Side-chain swaps in an antibody Fv directed at a tetracyclin repressor-like protein

The target is a tetracyclin repressor-like C-terminal domain-containing protein from Micromonosporaceae.

Target sequence, possibly a single domain: MSYYFTVSGDDVWDPALRIGHLFVSLADGAAVVLGIPSGLAPSDDDTCEVDPQVFPRFVGALFECYSESRHPVRRDLIRGILLTSLVLLDRGGLEVPPGFRGERELVEAVRLLAKAM

Starting Fv, numbered sequentially along each chain: VH: DVQLQESGPSLVKPSQTLSLTCSVTGDSVSNKVWSWIRKFPGNRLEYMGYVAVLGSTYYNPSLKSRISITRDTSKNQYYLDLNSVTTEDTATYYCANTGNGYWGQGTLVTVSA VL: DIVLTQSPATLSVTPGNSVSLSCRASQSVRNNLHWYQQKSHESPRLLIKYASTLQSGIPSRFRGRGRGTRFRLSINSVETEDFGMYFCQQDRRKPYTFGGGTKLEIK

The predicted pose of the binder on its target:
Amino acid sequence: MSYYFTVSGDDVWDPALRIGHLFVSLADGAAVVLGIPSGLAPSDDDTCEVDPQVFPRFVGALFECYSESRHPVRRDLIRGILLTSLVLLDRGGLEVPPGFRGERELVEAVRLLAKAM
Amino acid sequence: DVQLQESGPSLVKPSQTLSLTCSVTGDSVSNKVWSWIRKFPGNRLEYMGYVAVLGSTYYNPSLKSRISITRDTSKNQYYLDLNSVTTEDTATYYCANTGNGYWGQGTLVTVSA
Amino acid sequence: DIVLTQSPATLSVTPGNSVSLSCRASQSVRNNLHWYQQKSHESPRLLIKYASTLQSGIPSRFRGRGRGTRFRLSINSVETEDFGMYFCQQDRRKPYTFGGGTKLEIK
Repeated sequence: MSYYFTVSGDDVWDPALRIGHLFVSLADGAAVVLGIPSGLAPSDDDTCEVDPQVFPRFVGALFECYSESRHPVRRDLIRGILLTSLVLLDRGGLEVPPGFRGERELVEAVRLLAKAM
Repeated sequence: DVQLQESGPSLVKPSQTLSLTCSVTGDSVSNKVWSWIRKFPGNRLEYMGYVAVLGSTYYNPSLKSRISITRDTSKNQYYLDLNSVTTEDTATYYCANTGNGYWGQGTLVTVSA
Repeated sequence: DIVLTQSPATLSVTPGNSVSLSCRASQSVRNNLHWYQQKSHESPRLLIKYASTLQSGIPSRFRGRGRGTRFRLSINSVETEDFGMYFCQQDRRKPYTFGGGTKLEIK
């Protein structure tokens, strides 16, 4: 069965339950480390509401952390969360972080990931 | 300074496709979420849809399969296509980035035989 | 769809007096309620985002309040350039919707 991510009442991603739960857990873990809320609000009905004000700020912080880090392990741990989050932002019609479009490799990676989502 | 300008026909016949262009200056069309919004006679506004940074689109269900929003990065433009128009589609059409409050001047499109 | 009901439909005021415009949502939009001004033959102008955040270049006589289903736009000491249409808009739930507008006119 599917887990549903919604932005402003619109379903933007419906992965398998375990994949959806995994993403929420990873994003919330990153949010704790970054000291900010993720903007993900799970419900009992296998849905997660994406806050259109908080989530873009969280993704901005992820992008900044990724872009400024020279540590390969930190970049790798952040990257998966960041790529998935950028797909959700775009499908939801939410603004992506400033400067994201200048990161050619990241843009191509997000586009490739979106095809599998 | 970001500026938007709508262009296209002011008169379209029923059953035809209404096609409009928004020319963007001051930013790349691929850097922001761009919307089409229309204002009917009598001051009713309708949010029609958007095209987002990575190319995702959203269309108001009231317009369903009639609407298409696309963009051309090389021309720095994005487009509205509205199929099978009727006189009820007569409105002033705006291109916009609502998140930052950027709006074009609007263009009146009349649908009439 | 979330219906936004604006009242009054028309508000007549003498310059220098203060006014308050109402926007009521058919269900909670939290703070995802924005205010626009539109004068004759102009495009909409964003005044207030997220119920209360005054936008750059907008005079401080404009103030937004509210959360949930009830919102107000206040204009302290109305000036002649303030006459025109005012719309509220929500983006809490798709489809995004606008109110029917309030016309602010000279008394």

All structures and outcomes described here are computed predictions, and no binding has been measured.

1. The first trial swaps N to W at heavy position 31, R to N at light position 93 and K to Y at light position 94. Predicted affinity decreases sharply, and the variant cannot be placed reliably on the target. Heavy N31 and light R93 only graze the target, whereas light K94, in CDR-L3, forms a salt bridge with target D10 and hydrogen bonds to the target backbone at S8 and G92. Losing this lysine is the likeliest cause.

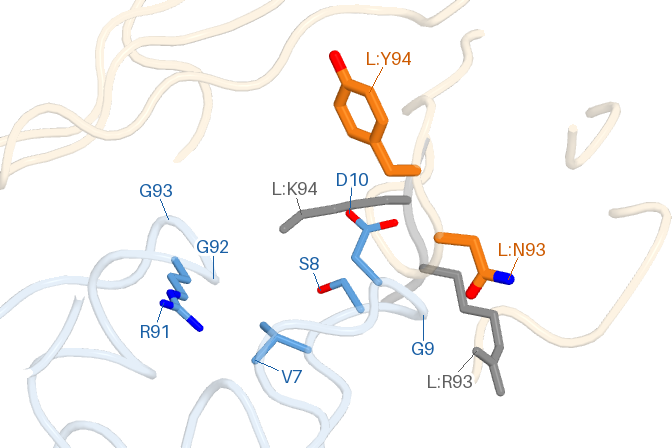
Light K94 to Y and R93 to N near target S8, D10 and G92, with old side chains gray, new ones orange and target residues blue. These views use one predicted model apiece and draw its polar contacts as dashes; only those that persist from model to model count as bonds in the text.

2. Swapping S to P at heavy position 30 and A to G at heavy position 52 is predicted to impair binding. In CDR-H1, proline keeps the backbone hydrogen bond to target R101 but has no hydroxyl to offer. In CDR-H2, glycine lacks the methyl group that rests against target D90, which may loosen the fit.

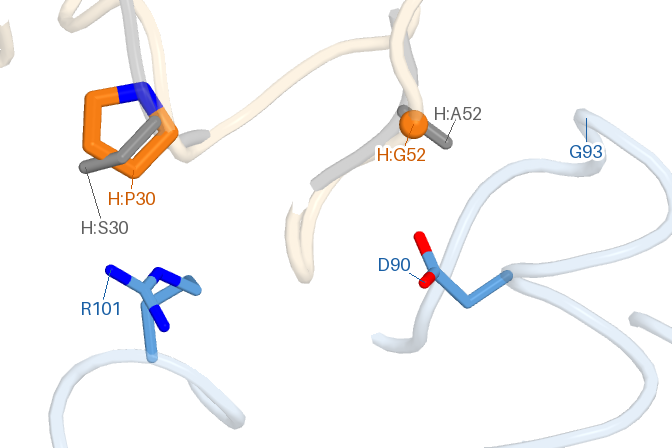
Heavy S30 to P and A52 to G, with target D90, G93 and R101.

3. This trial combines Y to N at heavy position 50, A to Y at heavy position 52 and Y to G at light position 50. Predicted affinity falls steeply, leaving no dependable model of the complex. In the parent sequence, heavy Y50 hydrogen bonds to the target backbone from R91 to G93, and light Y50 lies against target Q53. Their shorter replacements probably cannot reach, while tyrosine at heavy position 52 may crowd target D90.

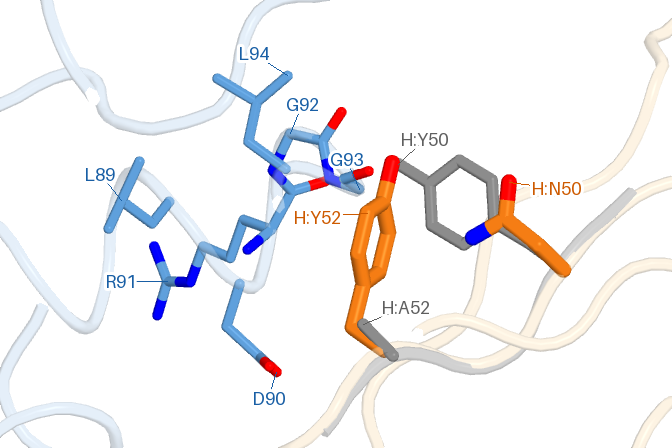
Heavy Y50 to N and A52 to Y, overlaid on the parent pose beside target L89 to L94.

4. With N to T at heavy position 31 and R to L at light position 93, predicted affinity increases. Both old side chains are marginal contacts, but the threonine settles against target R101 and the leucine against target loop residue S8. Heavy L54 also reaches target V96, and heavy Y58 meets target D10. The added packing appears to outweigh lost hydrogen bonds to target E95 and lost contact with target V110. This variant becomes the parent sequence.

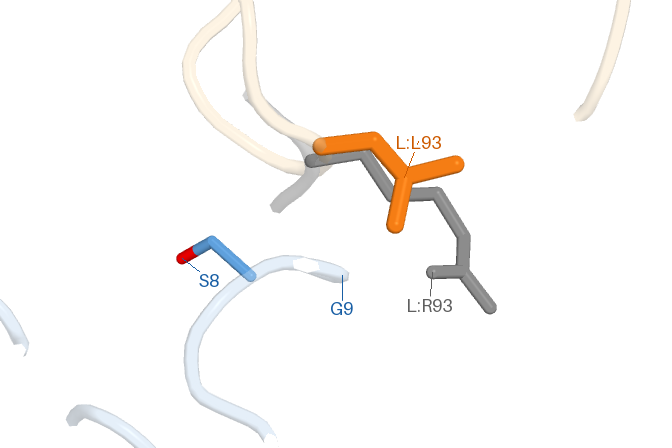
Light R93 to L, beside target S8 and G9.

5. Next come V to M at heavy position 53, N to L at light position 32 and L to Y at light position 93, which together are predicted to improve binding. Methionine preserves valine's contacts with target D90, V96 and R101. The CDR-L1 leucine fits against target Q53, which asparagine hardly reaches, and may supply the gain, although the tyrosine gives up packing at target S8. Light R30 moves its salt bridge from target E49 to D51, and light N31 gains a hydrogen bond to target Q53. All three swaps are carried forward.

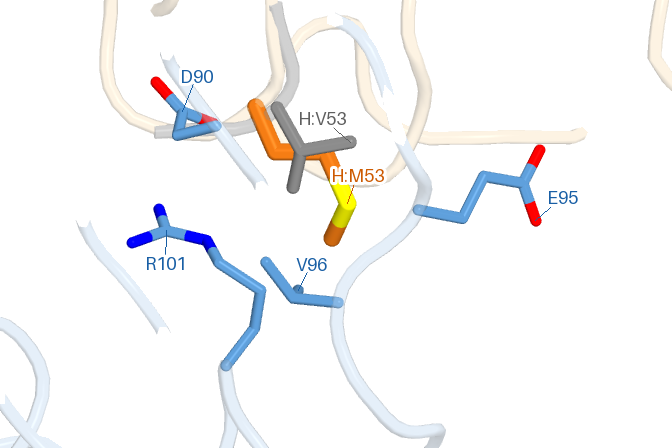
Heavy V53 to M, with target D90, E95, V96 and R101.

6. Swaps of S to Y at heavy position 56, R to Y at light position 92 and K to S at light position 94 greatly decrease predicted affinity. Heavy S56's hydrogen bonds to target D90 disappear, as do the salt bridges from light R92 to target E49 and from light K94 to target D10. The tyrosines find other hydrogen bonds, but these seem a poor exchange for partners matched to acidic side chains.

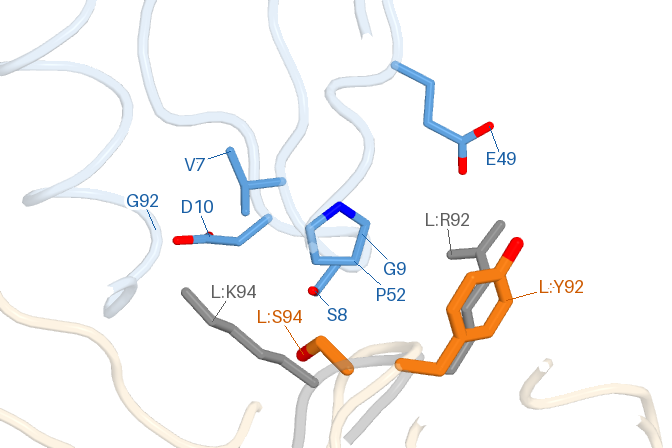
Light K94 to S and R92 to Y, with target S8, D10, E49 and P52.

7. Here S goes to T at heavy position 30, A to Y at heavy position 52 and Y to M at light position 93. The set is predicted to impair binding severely, and no credible complex emerges. In the parent sequence, heavy S30 hydrogen bonds to target R101 and light Y93 is peripheral. As in trial 3, a ring may not fit where heavy A52 meets target D90.

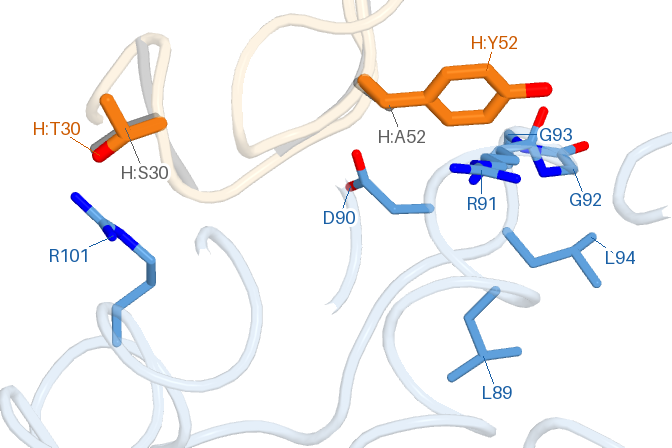
Heavy A52 to Y and S30 to T, overlaid on the parent pose near target D90 and R101.

8. Replacing Y with T at heavy position 50 and K with V at light position 94 causes a large decrease in predicted affinity. The variant's placement is uncertain. Both original residues hydrogen bond to the target backbone around G92. Short, branched side chains probably cannot span that distance, and valine has no charge to pair with target D10.

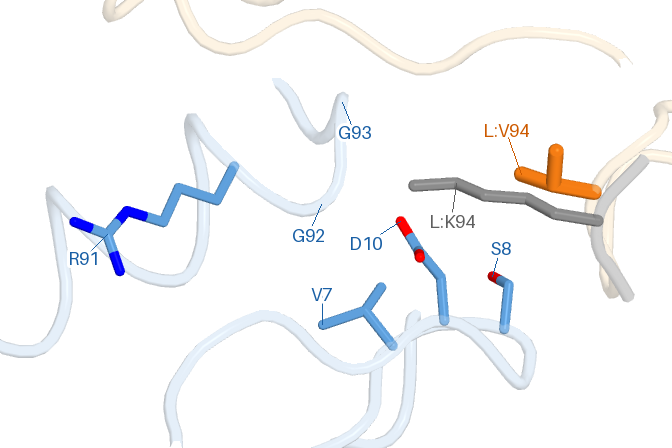
Light K94 to V, overlaid on the parent pose near target S8, D10 and G92.

9. The swaps are A to Y at heavy position 52, D to T at light position 91 and Y to N at light position 93. Predicted affinity drops markedly, again without a trustworthy pose. The two light residues only skim the target around S8, so suspicion falls on crowding at target D90 by heavy Y52, though that swap is never tested alone.

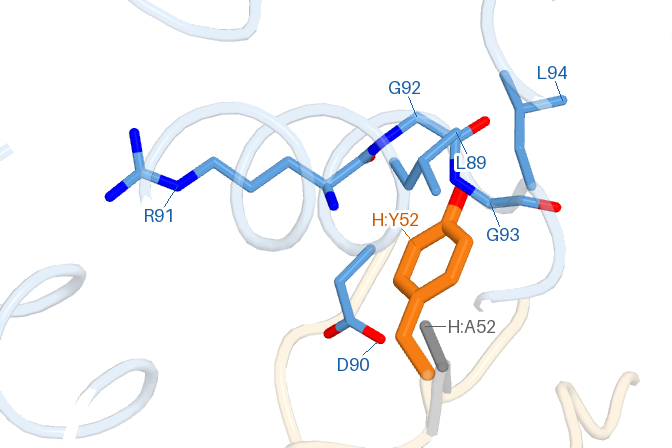
Heavy A52 to Y, overlaid on the parent pose beside target L89 to L94.

10. Changing L to M at heavy position 54 and N to H at light position 31 is predicted to impair binding. Methionine retains the contacts with target D90, F100 and V110, and histidine still hydrogen bonds to target Q53, so the swapped residues offer no clear explanation. Elsewhere, light L32 slips from target Q53 to P52, and heavy S30 loses its bonds to target R101.

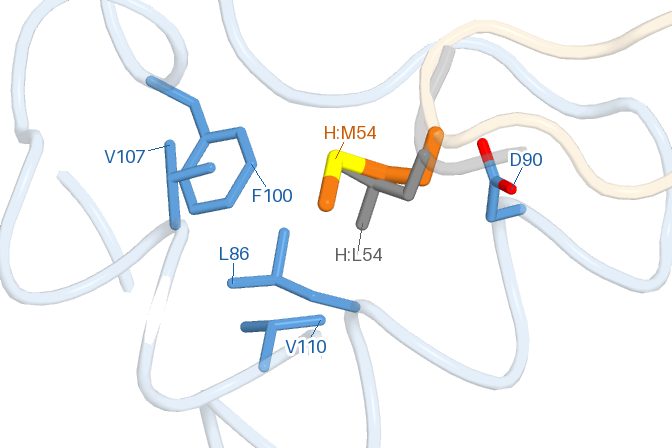
Heavy L54 to M, among target L86, D90, F100 and V110.

11. This trial swaps S to T at heavy position 30, T to N at heavy position 31 and Y to L at light position 93. Predicted affinity increases. None of the new residues makes much contact, and hydrogen bonds to target R101 and Q53 are lost. Any benefit may be indirect, as heavy L54 regains target V96 and light R30 returns from target D51 to E49. The variant is adopted as the parent sequence.

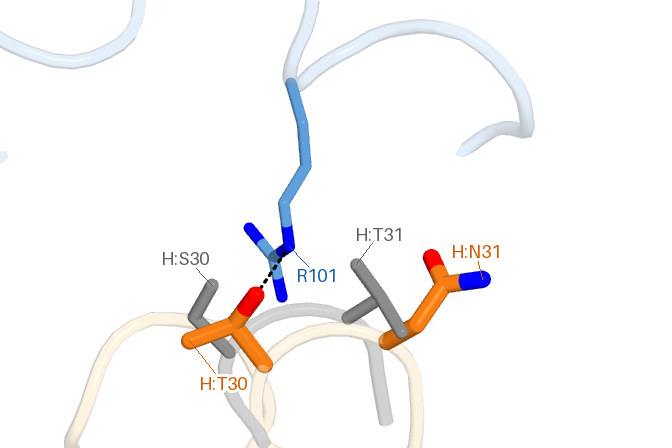
Heavy S30 to T and T31 to N, beside target R101.

12. Together, L to Y at heavy position 54 and G to N at heavy position 55 are predicted to impair binding greatly. Both positions lose their backbone hydrogen bonds to target D90, and the Fv shifts so that the tyrosine lies against target H21, L22 and S25. The larger residues probably keep this part of CDR-H2 from seating around the aspartate.

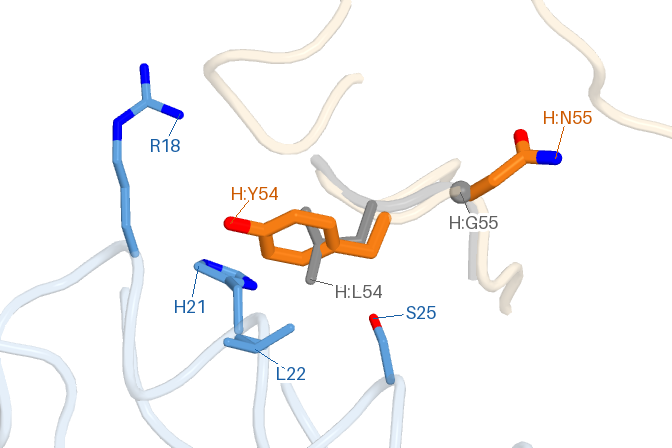
Heavy L54 to Y and G55 to N near target H21, L22 and S25, with the parent overlaid on the variant's pose.

13. After swaps of T to I at heavy position 30 and L to H at light position 32, predicted affinity is much lower. Isoleucine adds packing against target R101, but histidine sits against target P52 instead of Q53, and light K94 loses its hydrogen bond to target G92. The light chain changes plausibly cost more than the new contacts return.

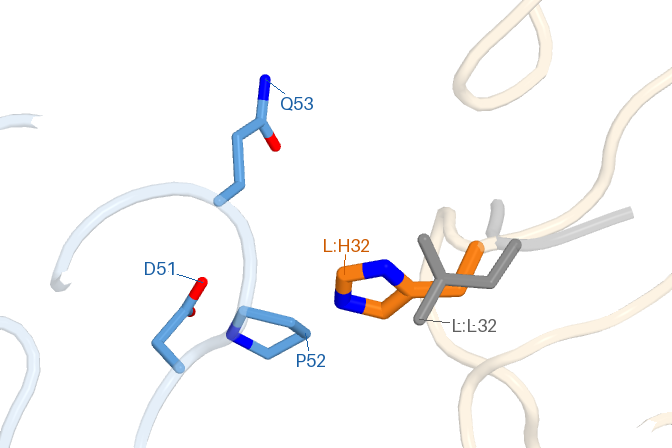
Light L32 to H, with target D51, P52 and Q53.

14. Combining N to D at heavy position 31, G to R at heavy position 55 and L to I at light position 32 strongly decreases predicted affinity. The aspartate gains a salt bridge with target R101. However, arginine loses glycine's backbone bond to target D90, perhaps because the loop needs glycine's flexibility, and isoleucine contacts target P52 in place of Q53. Either change could be responsible.

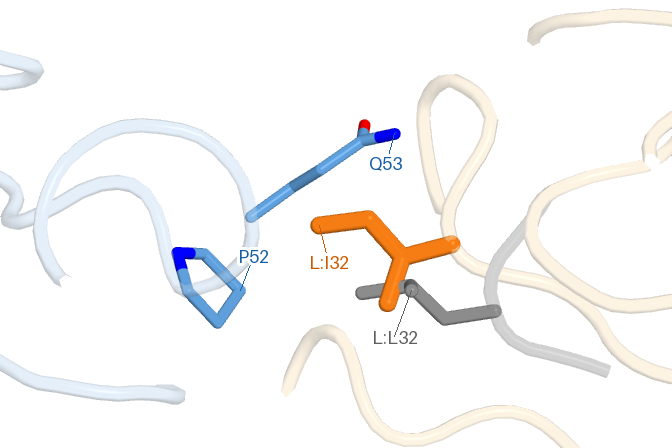
Light L32 to I, beside target P52 and Q53.

15. Two reversions, M to V at heavy position 53 and L to N at light position 32, accompany Q to H at light position 55. They are predicted to impair binding substantially. Valine keeps target D90 and V96 but loses methionine's contact with target E95, and asparagine only brushes target Q53. Light position 55 has no consistent contact either way, which suggests that one or both reversions are to blame.

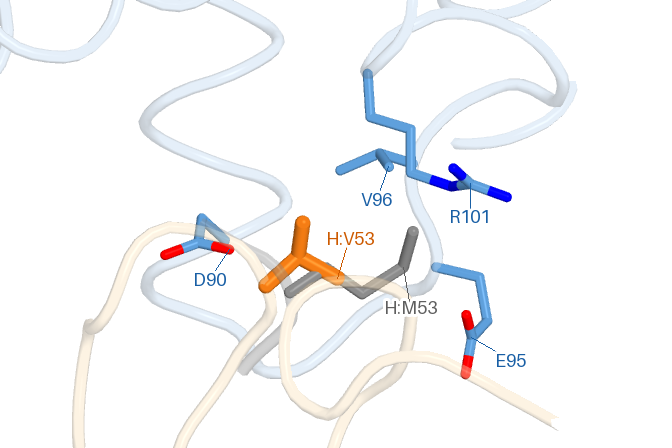
Heavy M53 to V, with target D90, E95, V96 and R101.

16. When T goes to S at heavy position 30 and A to G at heavy position 52, predicted affinity decreases. Serine, like threonine, scarcely meets target R101, while glycine gives up the packing against target D90. The parallel with trial 2 suggests that the alanine methyl matters.

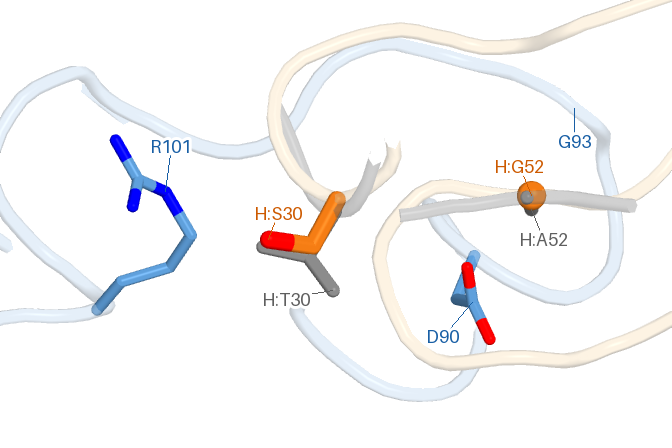
Heavy A52 to G and T30 to S, with target D90, G93 and R101.

17. Swapping Y to S at heavy position 50, Y to I at light position 50 and L to K at light position 93 is predicted to impair binding severely. No reliable complex is obtained. Light L93 contributes little contact, so the probable losses are the tyrosines, the heavy one bonding to the target backbone from R91 to G93 and the light one resting on target Q53.

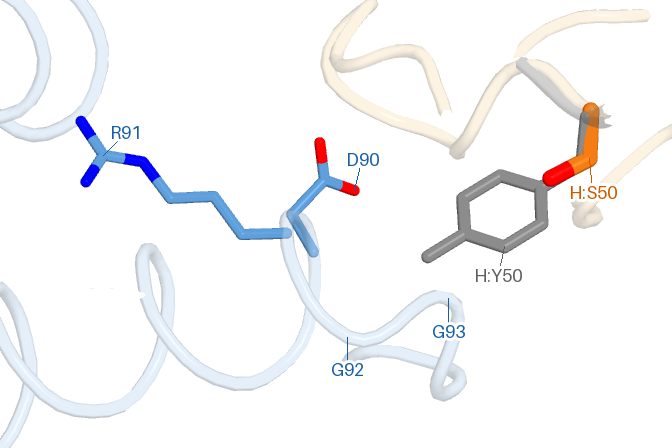
Heavy Y50 to S, overlaid on the parent pose beside target D90 to G93.

The best design is that of trial 11, with a confidently modelled interface and a predicted affinity far above that of the start. Its net swaps are S to T at heavy position 30, V to M at heavy position 53, N to L at light position 32 and R to L at light position 93.

Final sequence: VH: DVQLQESGPSLVKPSQTLSLTCSVTGDSVTNKVWSWIRKFPGNRLEYMGYVAMLGSTYYNPSLKSRISITRDTSKNQYYLDLNSVTTEDTATYYCANTGNGYWGQGTLVTVSA VL: DIVLTQSPATLSVTPGNSVSLSCRASQSVRNLLHWYQQKSHESPRLLIKYASTLQSGIPSRFRGRGRGTRFRLSINSVETEDFGMYFCQQDRLKPYTFGGGTKLEIK

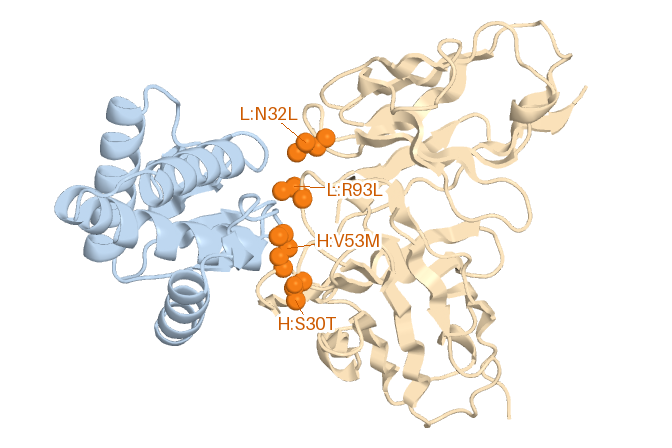
The final complex, with the target pale blue, the Fv pale orange and side chains that differ from the start as orange spheres.

Because every trial combines swaps, preferences at single positions are inferences. The predictions favor a CDR-H2 that surrounds target D90 with hydrogen bonds from the backbone of heavy positions 53 to 56 and the hydroxyl of heavy S56. This loop appears to want tyrosine at heavy position 50 to reach the target backbone, alanine at 52 for a close fit and glycine at 55. Heavy M53 and L54 supply nonpolar side chains for the patch at target V96 and F100.

On the light chain, the predictions favor positive charges facing the acidic strand residues, with light K94 at target D10 and light R30 at target E49, and packing by light L32 and Y50 against target Q53. Heavy positions 30 and 31 and light position 93 are more peripheral and accept some variation. The predictions disfavor adding bulk at heavy positions 52 and 54 to 56, shortening heavy Y50 or A52, and replacing light K94 or L32. New contacts with target R101 do not appear to compensate for disturbing these anchors.